Q: A proline just behind the opening methionine, a hallmark of the tautomerase family, marks the site on this 4-oxalocrotonate tautomerase-like domain-containing protein from Undibacterium.

The target is: MPYVQINTIKGMLNTEQKQRLLEKIADALVEIEGGGNPEFKKSVWINIQESEAEGWSMSGLRPSSQQIAQFTAARDARGNKQNEEGAA

The starting 64-residue minibinder is: NNSNRYLELTIFIRIGGLLVMEVPVITKSEESLKAVARIMRDFAKEYEPLGVEVEVEKRLRDVN

Structure prediction before any mutation:
């Protein structure tokens, strides 16, 4: 019954992010609407839909694959460095 | 007699003015709308140094 659609640009999400979003959203809906009963997952619909950057025009702005790569490179640089270094 | 009333919320995530993610949520539970919005705000923090903006637009929807 609850329906969540995630519309984004191809390349914006990696596999780990997709798995994490699906899990967190489903768990929250099961808790809130299903009272924590895992059978409620059968009533939860979540879809991630990705479109090519070239297929978008958003308020006159057209994304490019290069912009998406810049965004994801910055995200990856932060996450990787925080987990790997044991520096104090 | 509108037991089929649905609530709709859409989360928009922008970086530098560019819309990079749109998340419509349709449910009968206002608490569910708030929870998904919170999850998406927390997710967007992974992009904060790039000037990420999160906008939430809420609408009531009647099925008459």
């Amino acid at each position: 019954m609850p329906y969540v659609q995630i519309n984004t640009i191809k390349g914006m999400l990696n596999t780990e992010q997709k798995q994490r979003l699906l899990e967190k959203i489903a768990d929250a809906l099961v808790e809130i609407e299903g009272g924590g009963n895992p059978e409620f997952k059968k009533s939860v619909w979540i879809n991630i839909q990705e479109s090519e950057a070239e297929g978008w025009s958003m308020s006159g702005l057209r994304p490019s694959s290069q912009q998406i790569a810049q965004f994801t490179a910055a995200r990856d640089a932060r996450g990787n460095k925080q987990n790997e270094e044991g520096a104090a | 007699n509108n037991s089929n009333r649905y609530l709709e919320l859409t989360i928009f995530i922008r970086i530098g003015g560019l819309l990079v993610m749109e998340v419509p949520v349709i449910t009968k539970s206002e608490e569910s709308l708030k929870a998904v919005a919170r999850i998406m705000r927390d997710f967007a923090k992974e992009y904060e140094p790039l000037g990420v903006e999160v906008e939430v637009e809420k609408r009531l929807r009647d099925v008459n």

How do they meet?

A: The binder's second strand pairs with the target strand running from Tyr3 to Thr8. Its helix lies against the target's Leu21, Ile25 and Ile32, while the binder's Ile15, Leu18 and Leu50 gather around target Phe71. All the structures and binding effects here come from computation, not from laboratory measurement.

Q: Binder Glu31, on the helix, rests against target Ile32. Which way does affinity move with E31K?

A: It is predicted to stay about level, so the starting design remains the current lead. Lysine also leans on Ile32, which suggests that this contact cares little about charge.

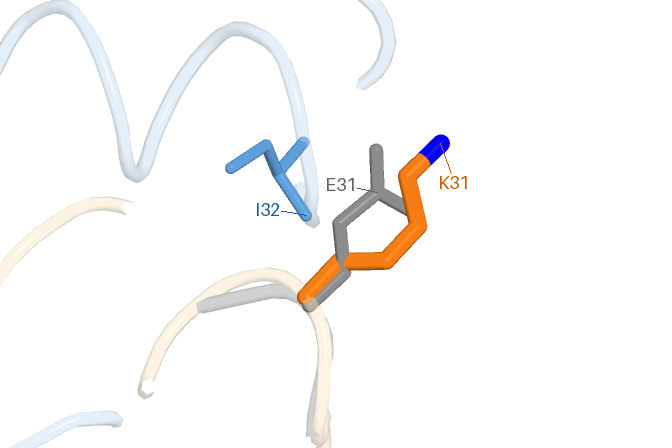
E31K is shown beside target Ile32, with the old side chain gray, the new one orange and the target blue. Each close-up shows one of several predicted models, with close polar atoms joined by dashes; the text follows the consensus of the predictions, so the two can differ.

Q: Binder Pro24 pairs with and packs against target Gln5, while binder Phe43 touches the target's Leu13, Gln17 and Leu21. What do P24T and F43Y together do to binding?

A: Predicted binding strengthens, and both mutations carry forward. Thr24 keeps the backbone pairing, and Tyr43 stays on Leu13 while hydrogen bonding to the backbone of target Met12. Binder Val20 also gains a backbone bond to target Ile9. Threonine may suit a strand better, and tyrosine adds a hydroxyl, but their contributions cannot be separated.

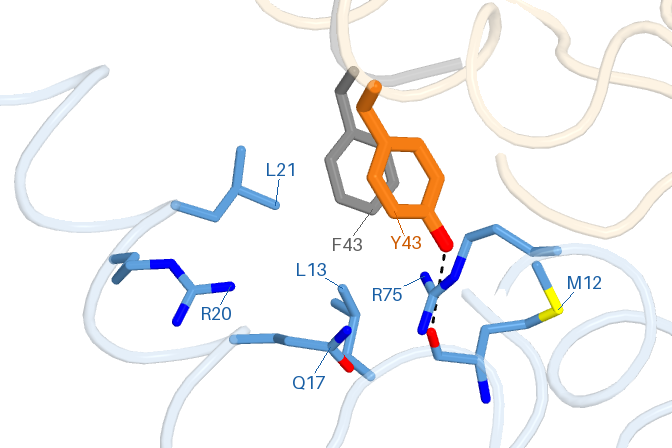
F43Y is shown with target Met12, Leu13, Gln17 and Leu21.

Q: Binder Val20 bonds to the target's Thr8 and Ile9 and touches its Met12 and Phe71. Would V20F, with E31D beside target Ile32, bind better or worse than the current lead?

A: Worse, by prediction. Phe20 touches Ile9 but loses the backbone bond to it, along with the Phe71 contact, and Asp31 hardly reaches Ile32. Either the bulky ring or the shortened acid could be responsible.

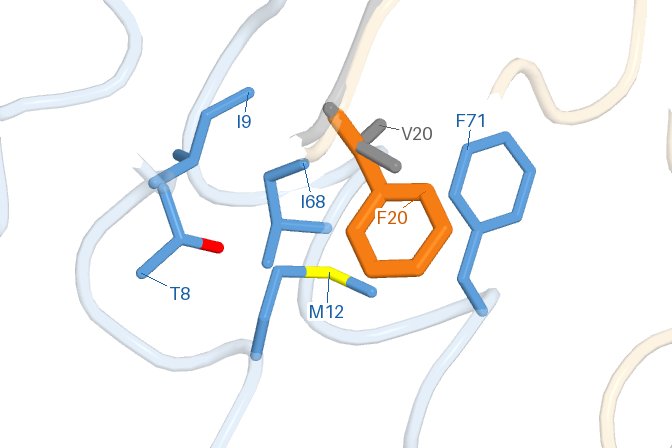
V20F is shown with target Thr8, Ile9, Met12 and Phe71.

Q: Glu31 of the current lead still meets target Ile32. Would E31K make this version worse or better?

A: Neither, in the model, so glutamate stays. Lysine again keeps the contact, probably through its long hydrocarbon stem.

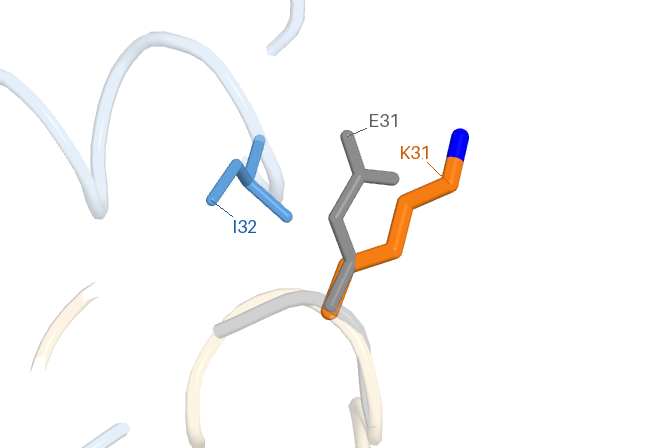
E31K is shown next to target Ile32.

Q: Tyr47, on the binder helix, touches the target's Met12, Phe71 and Arg75, and hydrogen bonds to that arginine. Where does Y47N take affinity?

A: Downward, as computed. Asn47 retains only packing against Arg75, and neighbouring binder Tyr43 loses its hold on target Met12 and Leu13. The large ring seems to fill a space that asparagine cannot.

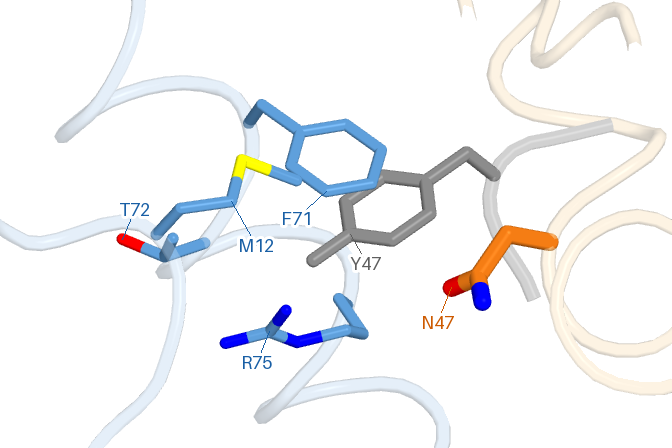
Y47N is shown with target Met12, Phe71 and Arg75.

Q: Ile15, on the binder's first strand, touches target Phe71, and Met40, on its helix, touches target Leu21. What follows from I15K with M40D?

A: Predicted binding becomes far weaker. Lys15 still reaches Phe71, but Asp40 only grazes the target's Leu21 and Ile25. Both mutations put charge against greasy surfaces, where shedding water is likely to be costly, though neither is tested alone.

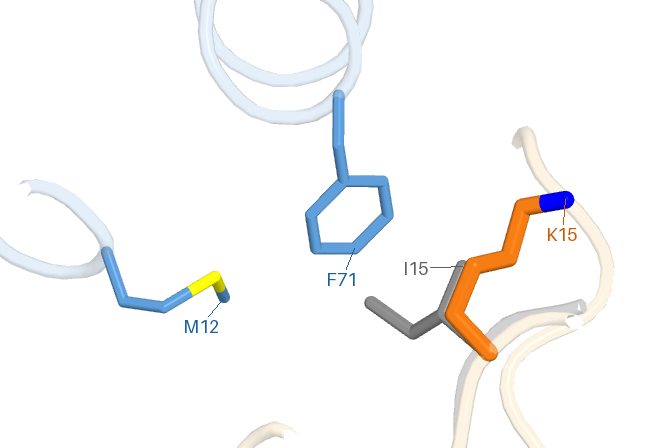
I15K is shown with target Met12 and Phe71.

Q: Binder Glu22 pairs with the backbone of target Asn7 and also hydrogen bonds to it through a side chain. How would the E22P variant compare with the current lead?

A: It is expected to bind far worse. Pro22 keeps a backbone bond to Asn7 and touches target Met58, but the side-chain bond goes, as does the pairing of binder Val20 with target Ile9. Proline lacks an amide hydrogen and restricts the backbone, so it probably disturbs this stretch of sheet.

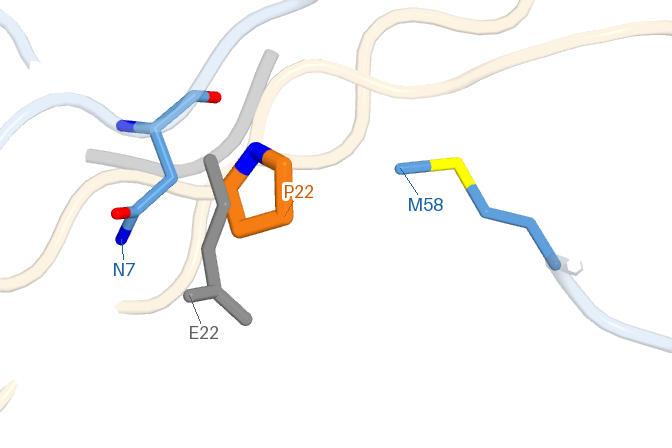
E22P is shown with target Asn7 and Met58.

Q: Binder Ile26 pairs with target Tyr3 and lies against it. Would I26M hurt or help?

A: Neither, according to the prediction, and isoleucine stays. Methionine preserves both interactions, so another hydrophobic side chain apparently serves as well.

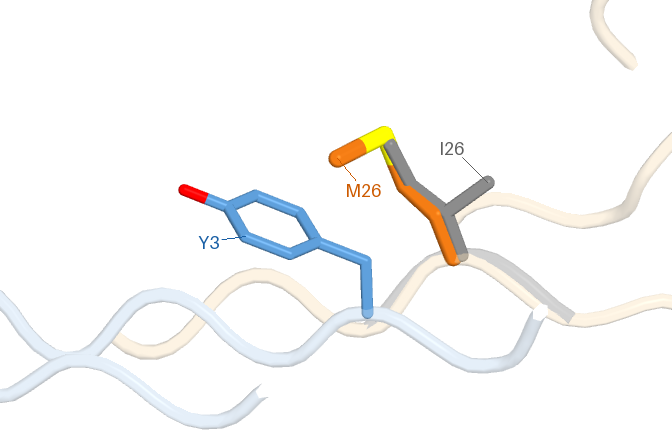
I26M is shown beside target Tyr3.

Q: Binder Val23 sits against target Ile6, while binder Ala35 just brushes the target's Ala28 and Ile32. Which way does affinity go with V23H and A35H?

A: Predicted affinity falls. His23 still touches Ile6 and His35 reaches Ile32, but binder Met40 loses target Leu21. One or both polar rings may crowd this hydrophobic seam.

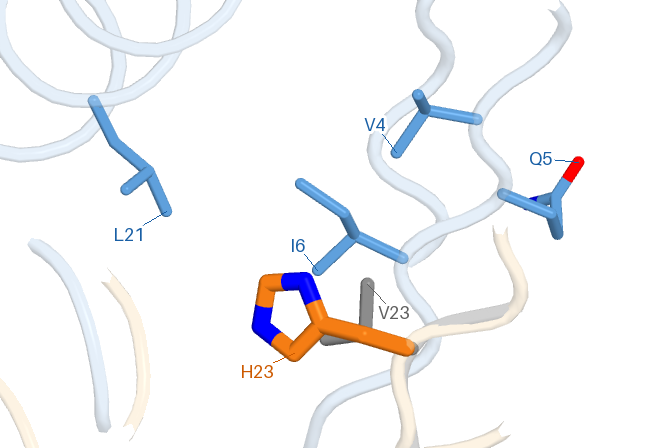
V23H is shown with target Val4, Ile6 and Leu21.

Q: Thr27, ending the binder's second strand, hydrogen bonds to target Glu33. What is the effect of T27R, combined with E31W at the contact with target Ile32?

A: Modelled binding weakens. Arg27 forms a salt bridge with Glu33 and touches target Pro2, and Trp31 lies on Ile32. These reasonable-looking contacts do not explain the loss.

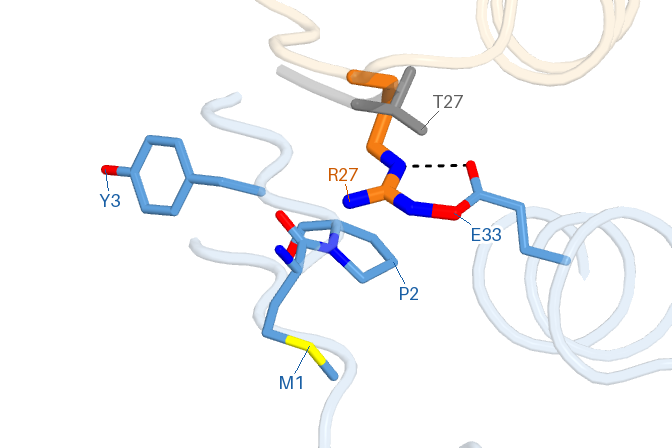
T27R is shown with target Pro2 and Glu33.

Q: Binder Met21 reaches from the strand to the target's Ile6, Thr8 and Leu13. Would the M21P variant bind better or worse?

A: Worse than the current lead, in the model. Pro21 makes only faint contact, and binder Val20 loses its backbone bonds to target Thr8 and Ile9. Proline probably costs both hydrophobic filling and strand geometry.

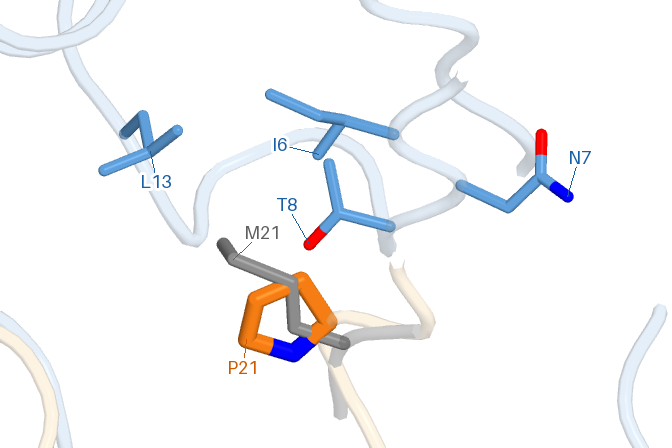
M21P is shown with target Ile6, Thr8 and Leu13.

Q: Binder Leu18 nestles among the target's Met58, Leu61, Pro63 and Phe71, and binder Ser32 hydrogen bonds to target Glu33. Would L18F with S32E make things worse or better?

A: Worse, as predicted. Phe18 keeps Pro63 and Phe71 but shifts toward target Arg62 and Gln67. Glu32 puts a negative charge beside Glu33, which loses its hydrogen bonds to binder positions 27 and 32. Repulsion is a plausible cause, although the ring may contribute.

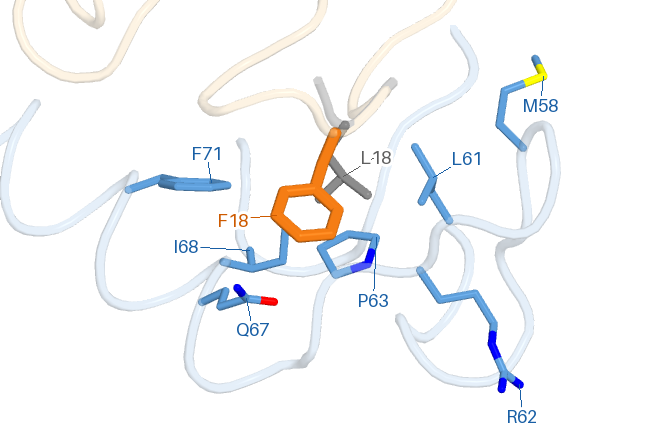
L18F is shown with target Met58, Pro63, Gln67 and Phe71.

Q: Where does affinity go if binder Thr27, the hydrogen-bond partner of target Glu33, changes alone, as T27N?

A: Computed affinity drops. Asparagine makes that bond too, so the contacts offer no explanation. Perhaps threonine's branched shape suits the strand better.

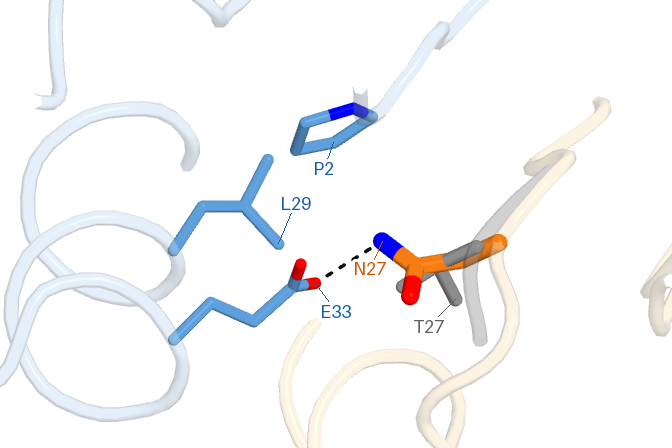
T27N is shown with target Pro2, Leu29 and Glu33.

Q: Pro49, late in the binder helix, rests on target Arg78. What does P49D do?

A: It weakens predicted binding. Asp49 gains a salt bridge to Arg78, but binder Leu18 slips off the target's Met58 and Phe71. The charge pair may not repay the lost packing.

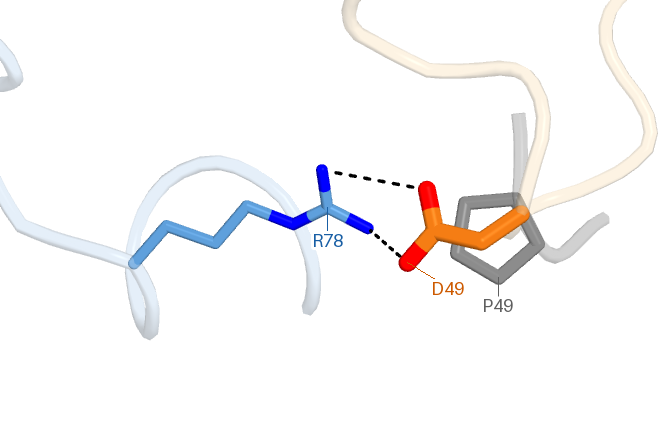
P49D is shown beside target Arg78.

Q: Binder Glu46 lies against target Arg75 and forms a salt bridge with it. Would the E46P variant bind better or worse than the current lead?

A: Better, by prediction, so E46P joins P24T and F43Y. Pro46 gives up the salt bridge but packs against the target's Arg75 and Asn80. Proline often disrupts helices, yet near this helix's end its compact ring may favor a shape that fits the target.

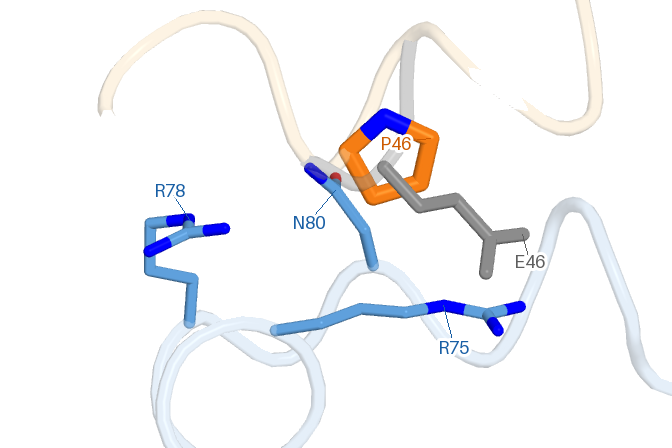
E46P is shown with target Arg75, Arg78 and Asn80.

Q: Leu33, on the binder helix, has no lasting contact with the target. Would L33V harm binding or improve it?

A: It is expected to harm it. Valine makes no lasting contact either, so any effect is presumably indirect.

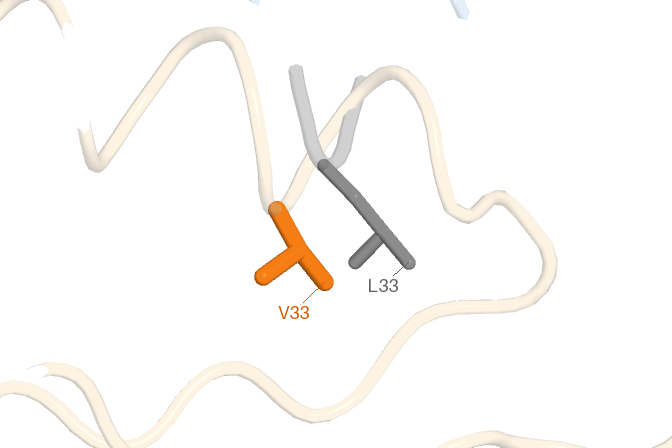
L33V is shown with no target residue near enough to draw.

Q: Val52, on the binder's third strand, likewise lacks a steady target partner. Which way does affinity move with L33V and V52A together?

A: Predicted affinity stays about where the current lead has it, and neither mutation is kept. Neither new residue engages the target. V52A may offset L33V within the binder's fold, but the contacts do not show how.

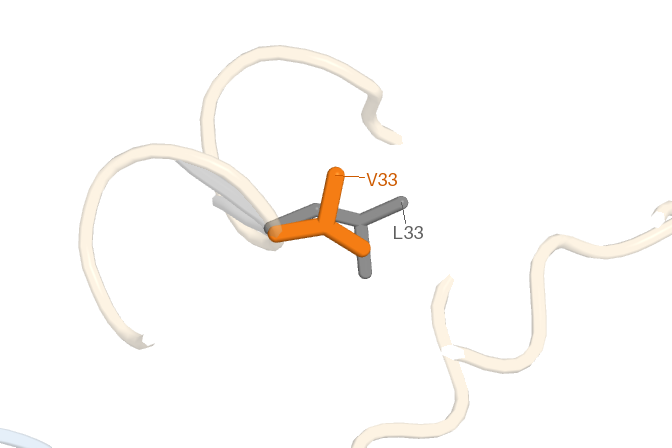
L33V is shown in the paired variant, with no target residue close enough to draw.

Q: Binder Leu18 now touches the target's Met58, Pro63 and Phe71. What consequence does L18I have?

A: Essentially none for modelled binding, so leucine stays. Isoleucine keeps those partners and adds target Gln67, suggesting that either aliphatic shape fits.

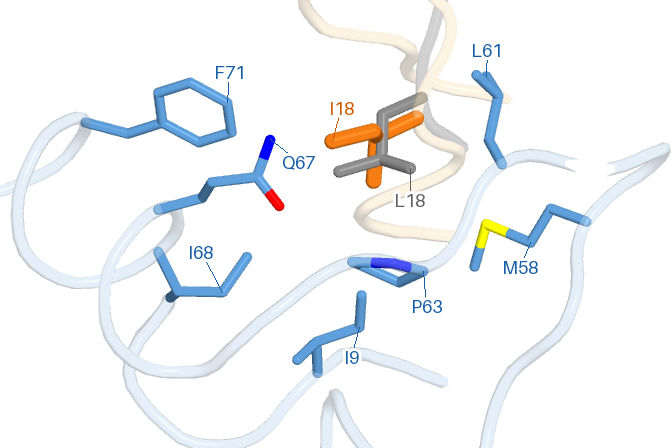
L18I is shown with target Met58, Pro63, Gln67 and Phe71.

Q: Which design comes out best overall?

A: The one carrying P24T, F43Y and E46P. It is predicted to bind far better than the start, with a confidently modelled interface.

Its sequence is: NNSNRYLELTIFIRIGGLLVMEVTVITKSEESLKAVARIMRDYAKPYEPLGVEVEVEKRLRDVN

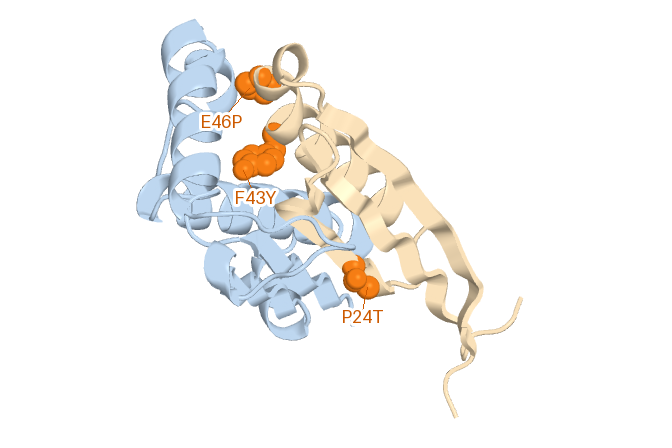
The whole complex is shown with the target pale blue, the binder pale orange, and the P24T, F43Y and E46P side chains as orange spheres.

Q: What does this target want from a binder?

A: The predictions favor a binder strand, positions 20 to 26, paired along the target from Tyr3 to Ile9, with hydrophobic Val20, Met21 and Val23 and either isoleucine or methionine at 26. They favor nonpolar side chains at binder positions 15, 18 and 50 around target Phe71, and at 40 against target Leu21. Small hydroxyl residues at binder 27 and 32 suit target Glu33. Near target Met12, they favor binder Tyr47 and Tyr43, the latter tested only together with Thr24, while binder prolines at 46 and 49 suit the target's Arg75 and Arg78.

They disfavor proline at binder 21 or 22 and, judging from paired mutations, charged or bulky polar groups on the hydrophobic surfaces and an acid beside target Glu33. A salt bridge alone is a poor guide: here, predicted binding falls in variants that add one and rises in the variant that gives one up.